Designing a nanobody against the Sphingobium head-tail adaptor protein

The target is the head-tail adaptor protein from Sphingobium: MKSGPRHDLIVIERATITRNPYNEPVETWTEYCREYAAVYYGNGTEQREAAQTQASQVASFEVLANSKTRTISVTDRISFGGGLWDIRSVAPIGRDGVKINAVRAAA

The starting nanobody, numbered sequentially along its chain, is: EVQLVESGGGLVQPGGSLTLSCAASGFIYNNRLSAWYRQAPGKKRELVAYINGGGDALYMDSVKGRFTISRDNAKNSVYLQMNSLRAEDTAVYYCAKTSSFSPTLGEKSFDYWGQGTLVTVSS

The two are predicted to dock like this:
């Protein structure tokens, strides 16, 4: 039944600094958009993994271009696969797509 | 290896300006919370400002309107522009970053600290 590469739902989250009821600053992440993506895994660098005491996982997420996905930036994050992904770069794929390169600490 | 390196400290006259820089390397999560703290002689280390990955910032009241925190995520760097400096701003200024996503912005949320850069405001 699958016929295309964009089968995985990802959530793009965006943060603000707010104050909780005790007037303490907190970083609050909320959904910016959700998109079906083609997910392509790669290997992280061993040096950064050693510095962080964790292995890293690299992935690219390719989504359709639209008014929201064109505004995704390296300051956003991806929630996918039970983990949170740090966005390293965002670039267009022709006129119709967006490629998001991201990393996370390996579980 | 994770490193935070502060620079830009020095001696300035009251009313003067300085820009502090914090260059970060080796972080898996390079769009995370950063902060500037300072410690004056004989005092506890205190928050100056927070900034998140998107540039949203909070300041302690005594520096609002005089200091501006900013970031350049492409360079993994955080800056503190200090204007209208006063003698009470004299301190060692520390850059701090968290290693993970954290919802709480307290001193204990920051796992990584630089060595500090001295700012002296004196006539």
């Amino acid at each position: 039944m699958k016929s295309g590469p964009r089968h995985d739902l990802i959530v793009i989250e965006r943060a603000t600094i707010t104050r909780n009821p005790y007037n303490e600053p907190v970083e609050t992440w909320t959904e910016y958009c959700r998109e079906y993506a083609a997910v392509y895994y790669g290997n992280g660098t061993e040096q950064r993994e050693a510095a962080q005491t964790q292995a890293s996982q690299v992935a690219s997420f390719e989504v359709l271009a639209n008014s929201k996905t064109r505004t995704i930036s390296v300051t956003d994050r991806i929630s996918f696969g039970g983990g949170l992904w740090d966005i390293r770069s965002v670039a267009p794929i022709g006129r119709d797509g967006v490629k998001i390169n991201a990393v996370r600490a390996a579980a | 290896e994770v490193q935070l390196v502060e620079s830009g400290g020095g001696l300035v006259q009251p009313g003067g300006s300085l820009t502090l820089s914090c260059a970060a390397s080796g972080f898996i999560y390079n769009n995370r919370l950063s902060a500037w703290y300072r410690q004056a002689p004989g005092k506890k280390r205190e928050l100056v400002a927070y900034i998140n990955g998107g540039g949203d910032a909070l300041y302690m009241d005594s520096v609002k309107g005089r200091f501006t925190i900013s970031r350049d995520n492409a360079k993994n760097s955080v800056y503190l522009q200090m204007n209208s400096l006063r003698a009470e701003d004299t301190a060692v200024y520390y850059c701090a970053k968290t290693s993970s996503f954290s919802p709480t912005l307290g001193e204990k949320s920051f796992d990584y600290w630089g060595q500090g850069t001295l700012v002296t405001v004196s006539s």

Every structure and binding effect described here is computed rather than measured.

1. Does L58E make the nanobody stick better to the target? No, predicted binding is worse. The mutation replaces a hydrophobic CDR2 side chain with a negative charge. Neither design has a reliable modelled position on the target, so contacts cannot explain the loss. The starting design remains the parent, on which the next mutant is built.

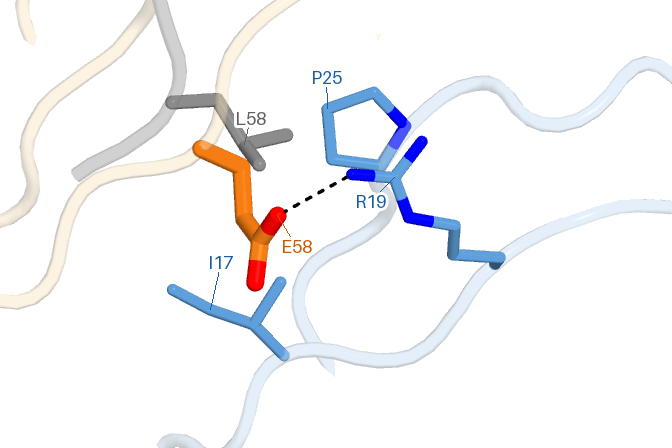
L58E is shown with the old side chain in gray, the new one in orange, and target I17, R19 and P25 in blue. Throughout, dashed lines are the polar contacts of just the one model drawn; the text counts only contacts that most of the models share.

2. True or false: the N52I and E107R mutant binds about as well as the parent? False; it is predicted to bind worse. CDR2 loses a polar amide and a charge in CDR3 is reversed. With no dependable model of the complex, the cause is unclear, and neither mutation is kept.

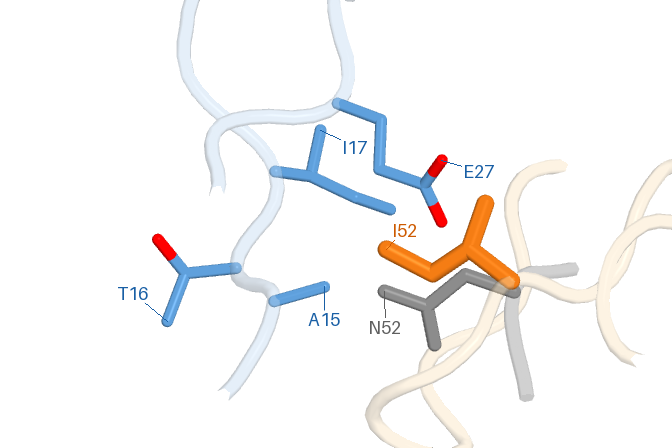
N52I is shown with target A15, T16, I17 and E27.

3. Is binding up, down or flat after I28S and D56L? Down, by prediction. CDR1 trades a hydrophobic side chain for a small polar one, while CDR2 trades an acid for a hydrophobic one. Placement on the target is still uncertain, and the parent stays.

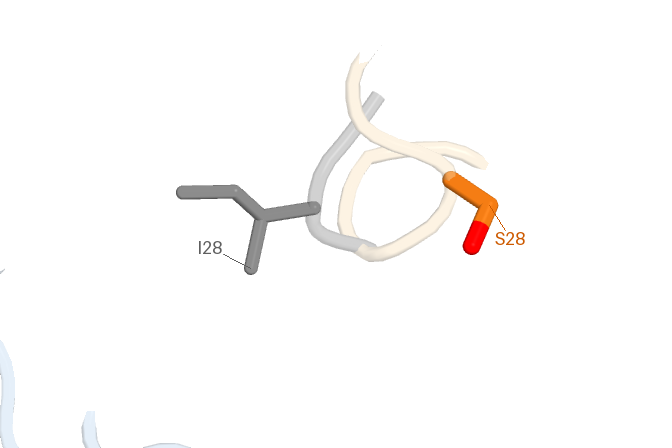
I28S is shown with the old binder laid onto the new pose and no target residue close enough to draw.

4. Do L33K and N52W improve binding? No, computed binding is worse. They add a positive charge to CDR1 and a bulky ring to CDR2, but there are no trustworthy contacts to interpret. Both are dropped.

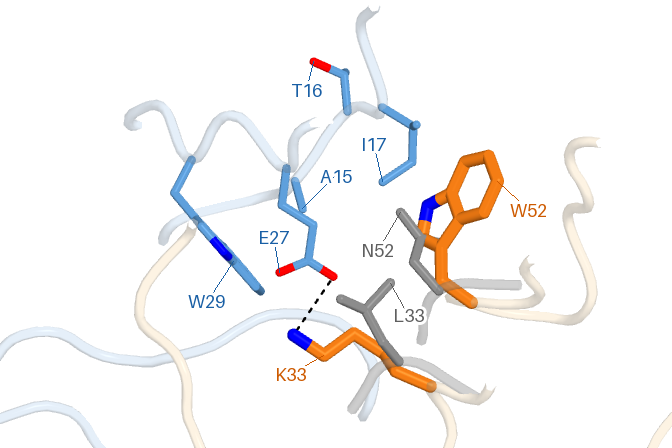
N52W and L33K are shown with target A15, T16, I17, E27 and W29.

5. Is it true that F101Y with P103E leaves binding about the same? No; predicted binding is far better, and the nanobody now has a credible pose. In CDR3, Y101 rests against target W29, R77, L84 and A105 and hydrogen-bonds to target D86, while E103 only grazes target P25, V26 and E27. Tyrosine seems to suit a site that offers both packing surface and a carboxylate, though this pair alone cannot apportion the credit. The mutant becomes the parent.

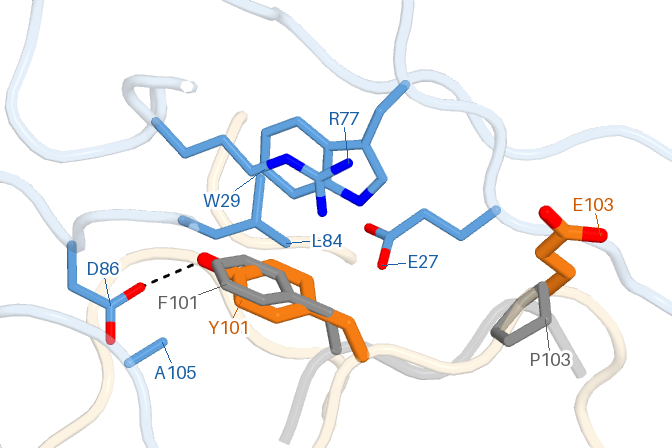
F101Y and P103E are shown with target E27, W29, R77, L84, D86 and A105.

6. Does binding rise, fall or hold after R32Y and Y101F? It falls sharply in the prediction, and the pose becomes uncertain again. In the parent, R32 in CDR1 forms a salt bridge with target D86, and Y101 hydrogen-bonds to the same acid. Removing two of its partners at once probably explains the drop. The parent stays.

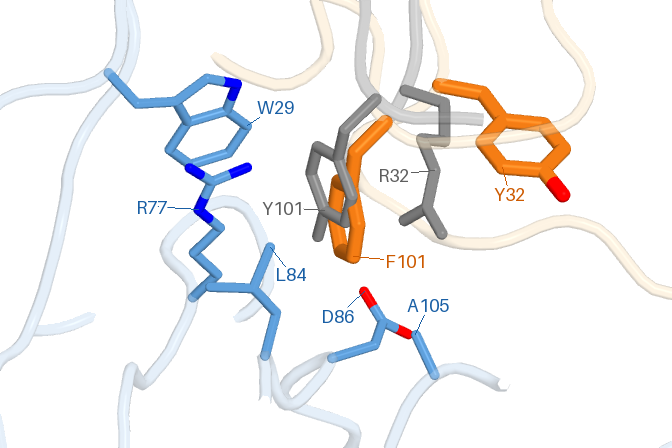
Y101F and R32Y are shown with target W29, R77, L84, D86 and A105.

7. Does L33V give a better grip on the target? Yes, predicted binding improves. L33 in CDR1 lies against target I17 and E27, whereas the shorter valine only brushes E27. Binder L105 gains contact with target I17, suggesting that the smaller side chain makes room for CDR3. L33V is carried forward.

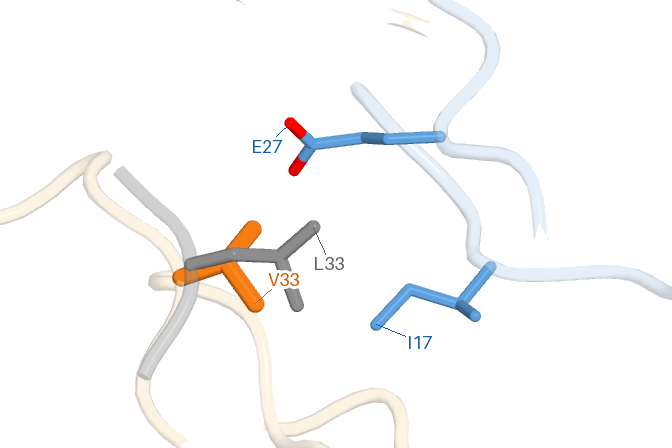
L33V is shown with target I17 and E27.

8. True or false: the Y29H and V33N mutant roughly matches the parent? False; it is expected to bind far worse and can no longer be placed reliably. In the parent's CDR1, Y29 leans on target D86 and R88, and V33 lightly touches target E27. Either the smaller ring or the new polar amide could be responsible. Neither is kept.

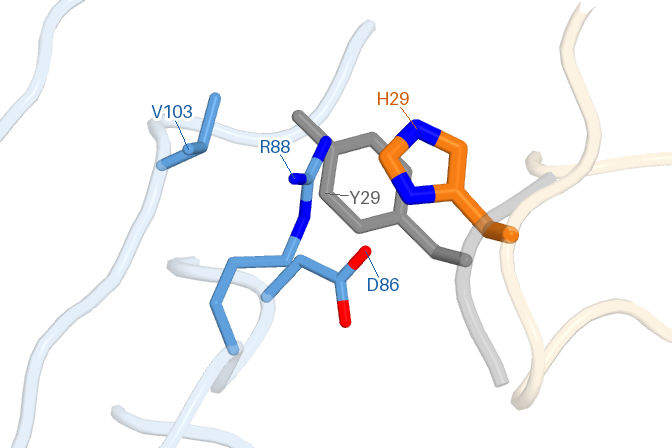
Y29H is shown with target D86, R88 and V103.

9. Up, down or flat: where does binding go with Y29R and T104L? Up, in the model. R29 gives up tyrosine's contact with target R88 but stays against target D86, adding a salt bridge to it and a hydrogen bond to the backbone of target R104. In CDR3, T104 only skims target P25 and V26, while the larger leucine sits against target E24. Binder N52 also gains a hydrogen bond to target E27. Either mutation may contribute, and both enter the parent.

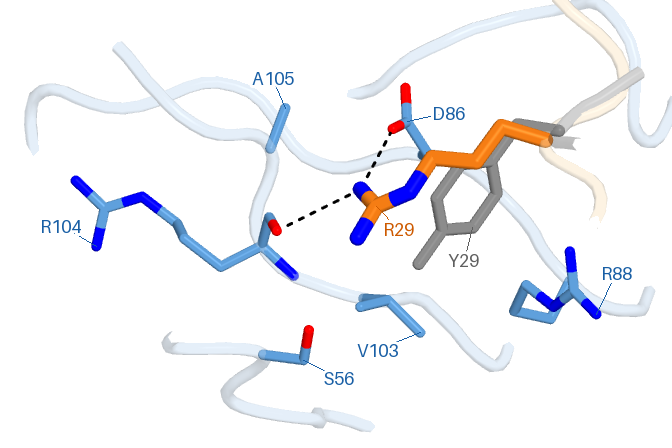
Y29R is shown with target D86, R88, V103, R104 and A105.

10. Do N52I and S100R strengthen binding? No, predicted binding is far worse. N52 in CDR2 touches target I17 and hydrogen-bonds to target E27 and the A15 backbone. Isoleucine lies along target A15, T16 and I17 but makes neither bond, and binder R29 and N31 lose their bonds to the target backbone. Position 100 in CDR3 has no lasting contact before or after, so N52I is the likelier cause, although it is not isolated here. Both are dropped.

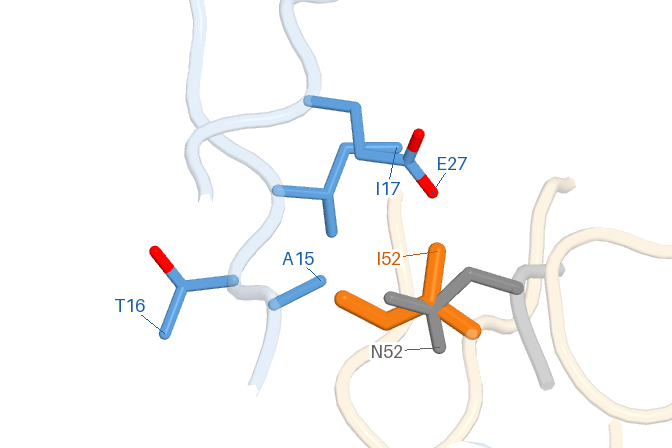
N52I is shown with target A15, T16, I17 and E27.

11. Is it true that the F27I and D56I mutant binds much like the parent? No; computed binding is far worse. In CDR1, F27 rests on target R88, while I27 finds no steady partner. In CDR2, D56 touches target T16 and hydrogen-bonds to the I17 backbone, while I56 merely grazes target A15 and I17. The nanobody shifts, and its R29 loses hold of target D86 and R104. The parent stays.

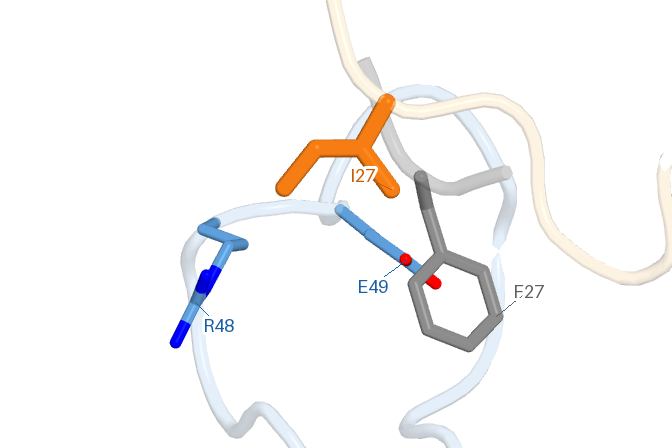
F27I is shown with target R48 and E49, with the old binder laid onto the new pose.

12. Is binding up, down or flat after D56I alone? Far down, by prediction. Isoleucine only brushes target A15, T16 and I17, and its side chain cannot replace aspartate's hydrogen bond. The pose shifts, and binder R29, N30 and N31 lose packing despite gains elsewhere, including a salt bridge from binder R32 to target E27. D56 appears to help align the whole interface, and it is retained.

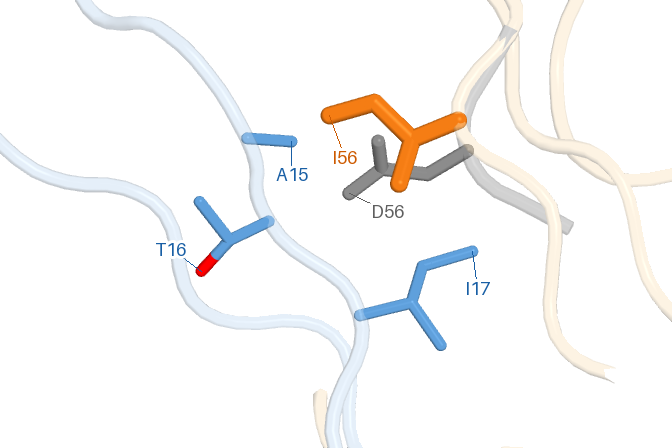
D56I is shown with target A15, T16 and I17.

13. Does N52I by itself help the nanobody stick? No, modelled binding is far worse. Isoleucine again lies along target A15, T16 and I17 at the cost of asparagine's hydrogen bonds. CDR1 contacts rearrange too: R32 gains a salt bridge to target E27, but N30 and N31 lose packing against target V74 and W29. Hydrophobic contact seems a poor substitute for polar bonding here, so N52 stays.

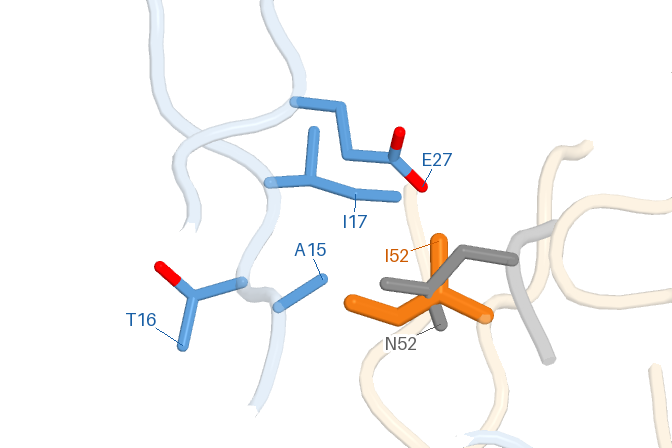
N52I is shown with target A15, T16, I17 and E27.

14. True or false: combining V33A with N52I gives about the parent's binding? False; predicted binding is far worse. Alanine, like valine, barely reaches target E27. I52 now contacts target E27 as well as A15, T16 and I17, still without hydrogen bonds, and binder D56 and Y101 lose some packing. Shrinking position 33 does not rescue the isoleucine, and neither mutation is kept.

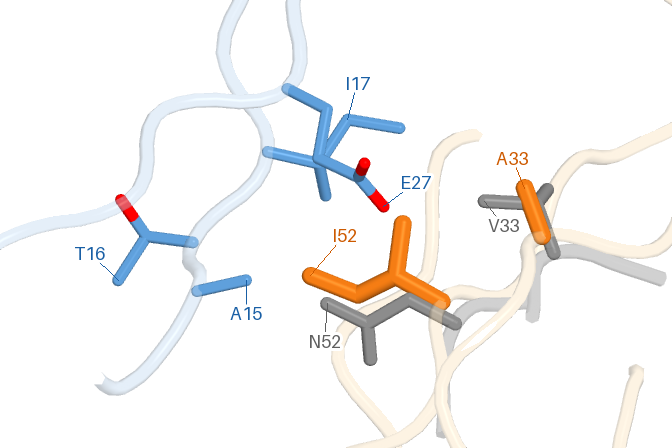
N52I and V33A are shown with target A15, T16, I17 and E27.

15. Does binding rise, fall or hold with R32Y alone? It is predicted to fall. The salt bridge to target D86 disappears, and tyrosine makes no steady contact in its place. Binder R29, N31 and N52 also lose hydrogen bonds, although N30 gains one to the backbone of target I87. A positive charge seems better suited beside this acid, and R32 stays.

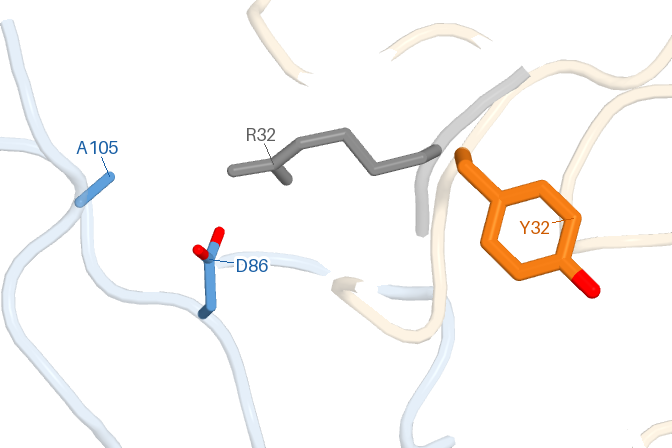
R32Y is shown with target D86 and A105.

16. Does Y101F alone improve the grip? No, computed binding is far worse, and no reliable pose remains. Phenylalanine keeps the ring that, in the parent, meets target W29, R77, L84 and A105, but it lacks the hydroxyl that bonds to target D86. Because that group is the only difference, its hydrogen bond is probably central to the interface. Y101 is retained.

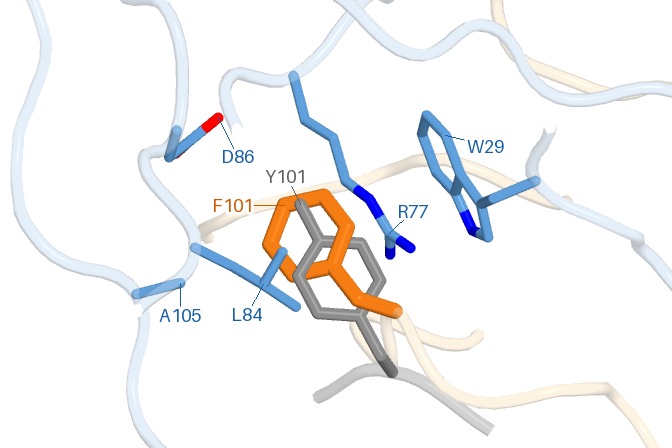
Y101F is shown with target W29, R77, L84, D86 and A105.

17. Is it true that G53L with L104K leaves binding roughly unchanged? No; the mutant is expected to bind far worse. In CDR2, leucine presses on target T75, which glycine only brushes. K104 trades leucine's packing on target E24 for glancing contact with E24, P25 and V26, forming no salt bridge. Binder F27 and R29 lose contacts as well. Crowding at 53 or lost packing at 104 could be the cause, and both mutations are dropped.

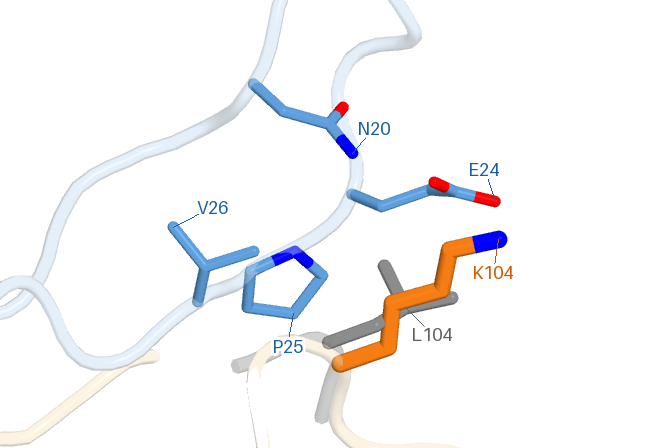
L104K is shown with target N20, E24, P25 and V26.

18. Up, down or flat: what does E103H do to binding? Flat, in the prediction. Both CDR3 residues make a backbone-to-backbone hydrogen bond with target E27. Histidine adds contact with target V26 and another bond to the E27 backbone, without clear benefit. The main chain may matter more than the side chain here, and the parent keeps E103.

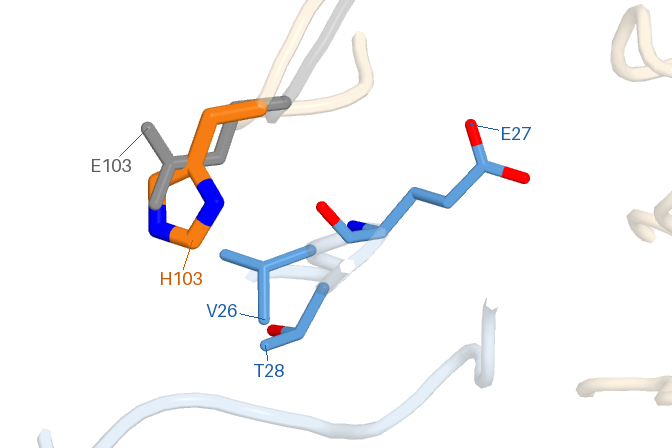
E103H is shown with target V26, E27 and T28.

The best design carries Y29R, L33V, F101Y, P103E and T104L. It is predicted to bind far better than the starting nanobody, with moderate confidence in its modelled interface. Its sequence is: EVQLVESGGGLVQPGGSLTLSCAASGFIRNNRVSAWYRQAPGKKRELVAYINGGGDALYMDSVKGRFTISRDNAKNSVYLQMNSLRAEDTAVYYCAKTSSYSELLGEKSFDYWGQGTLVTVSS

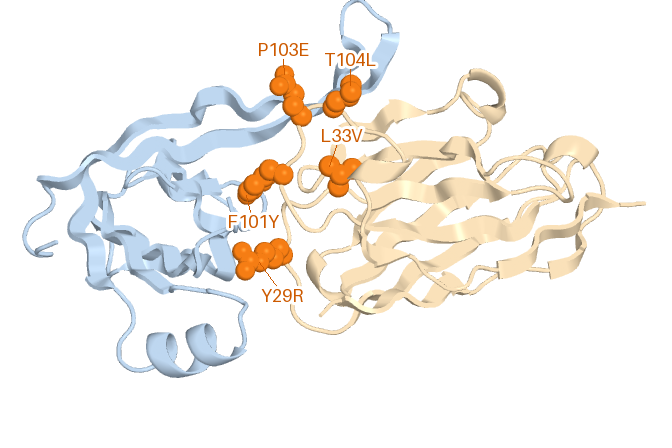
The final complex is shown with the target in pale blue, the binder in pale orange, and side chains that differ from the start as orange spheres.

The predictions favor a binder that surrounds target D86 with hydrogen-bond donors and positive charge. Tyrosine at binder position 101 is the clearest need, supplying a hydroxyl for that acid and a ring for target W29, R77, L84 and A105. Binder R32 adds a salt bridge and N31 a hydrogen bond. Binder R29 adds another salt bridge, though its benefit is seen only together with T104L.

Along target A15 to I17, the models favor short polar side chains that bond to the backbone, namely binder N52 and D56. Nearby, binder L58 and L105 provide hydrophobic contact with target I17 and P25, L104 rests on target E24, and valine is preferred to leucine at 33. Binder positions 103 and 105 pair backbone to backbone with target E27 and P25, and 103 accepts glutamate or histidine.

The predictions argue against removing the hydroxyl at binder position 101, trading the charge at 32 for tyrosine, or placing glutamate at 58. They also weigh heavily against isoleucine at 52 or 56, where this target appears to reward hydrogen bonds over added hydrophobic surface.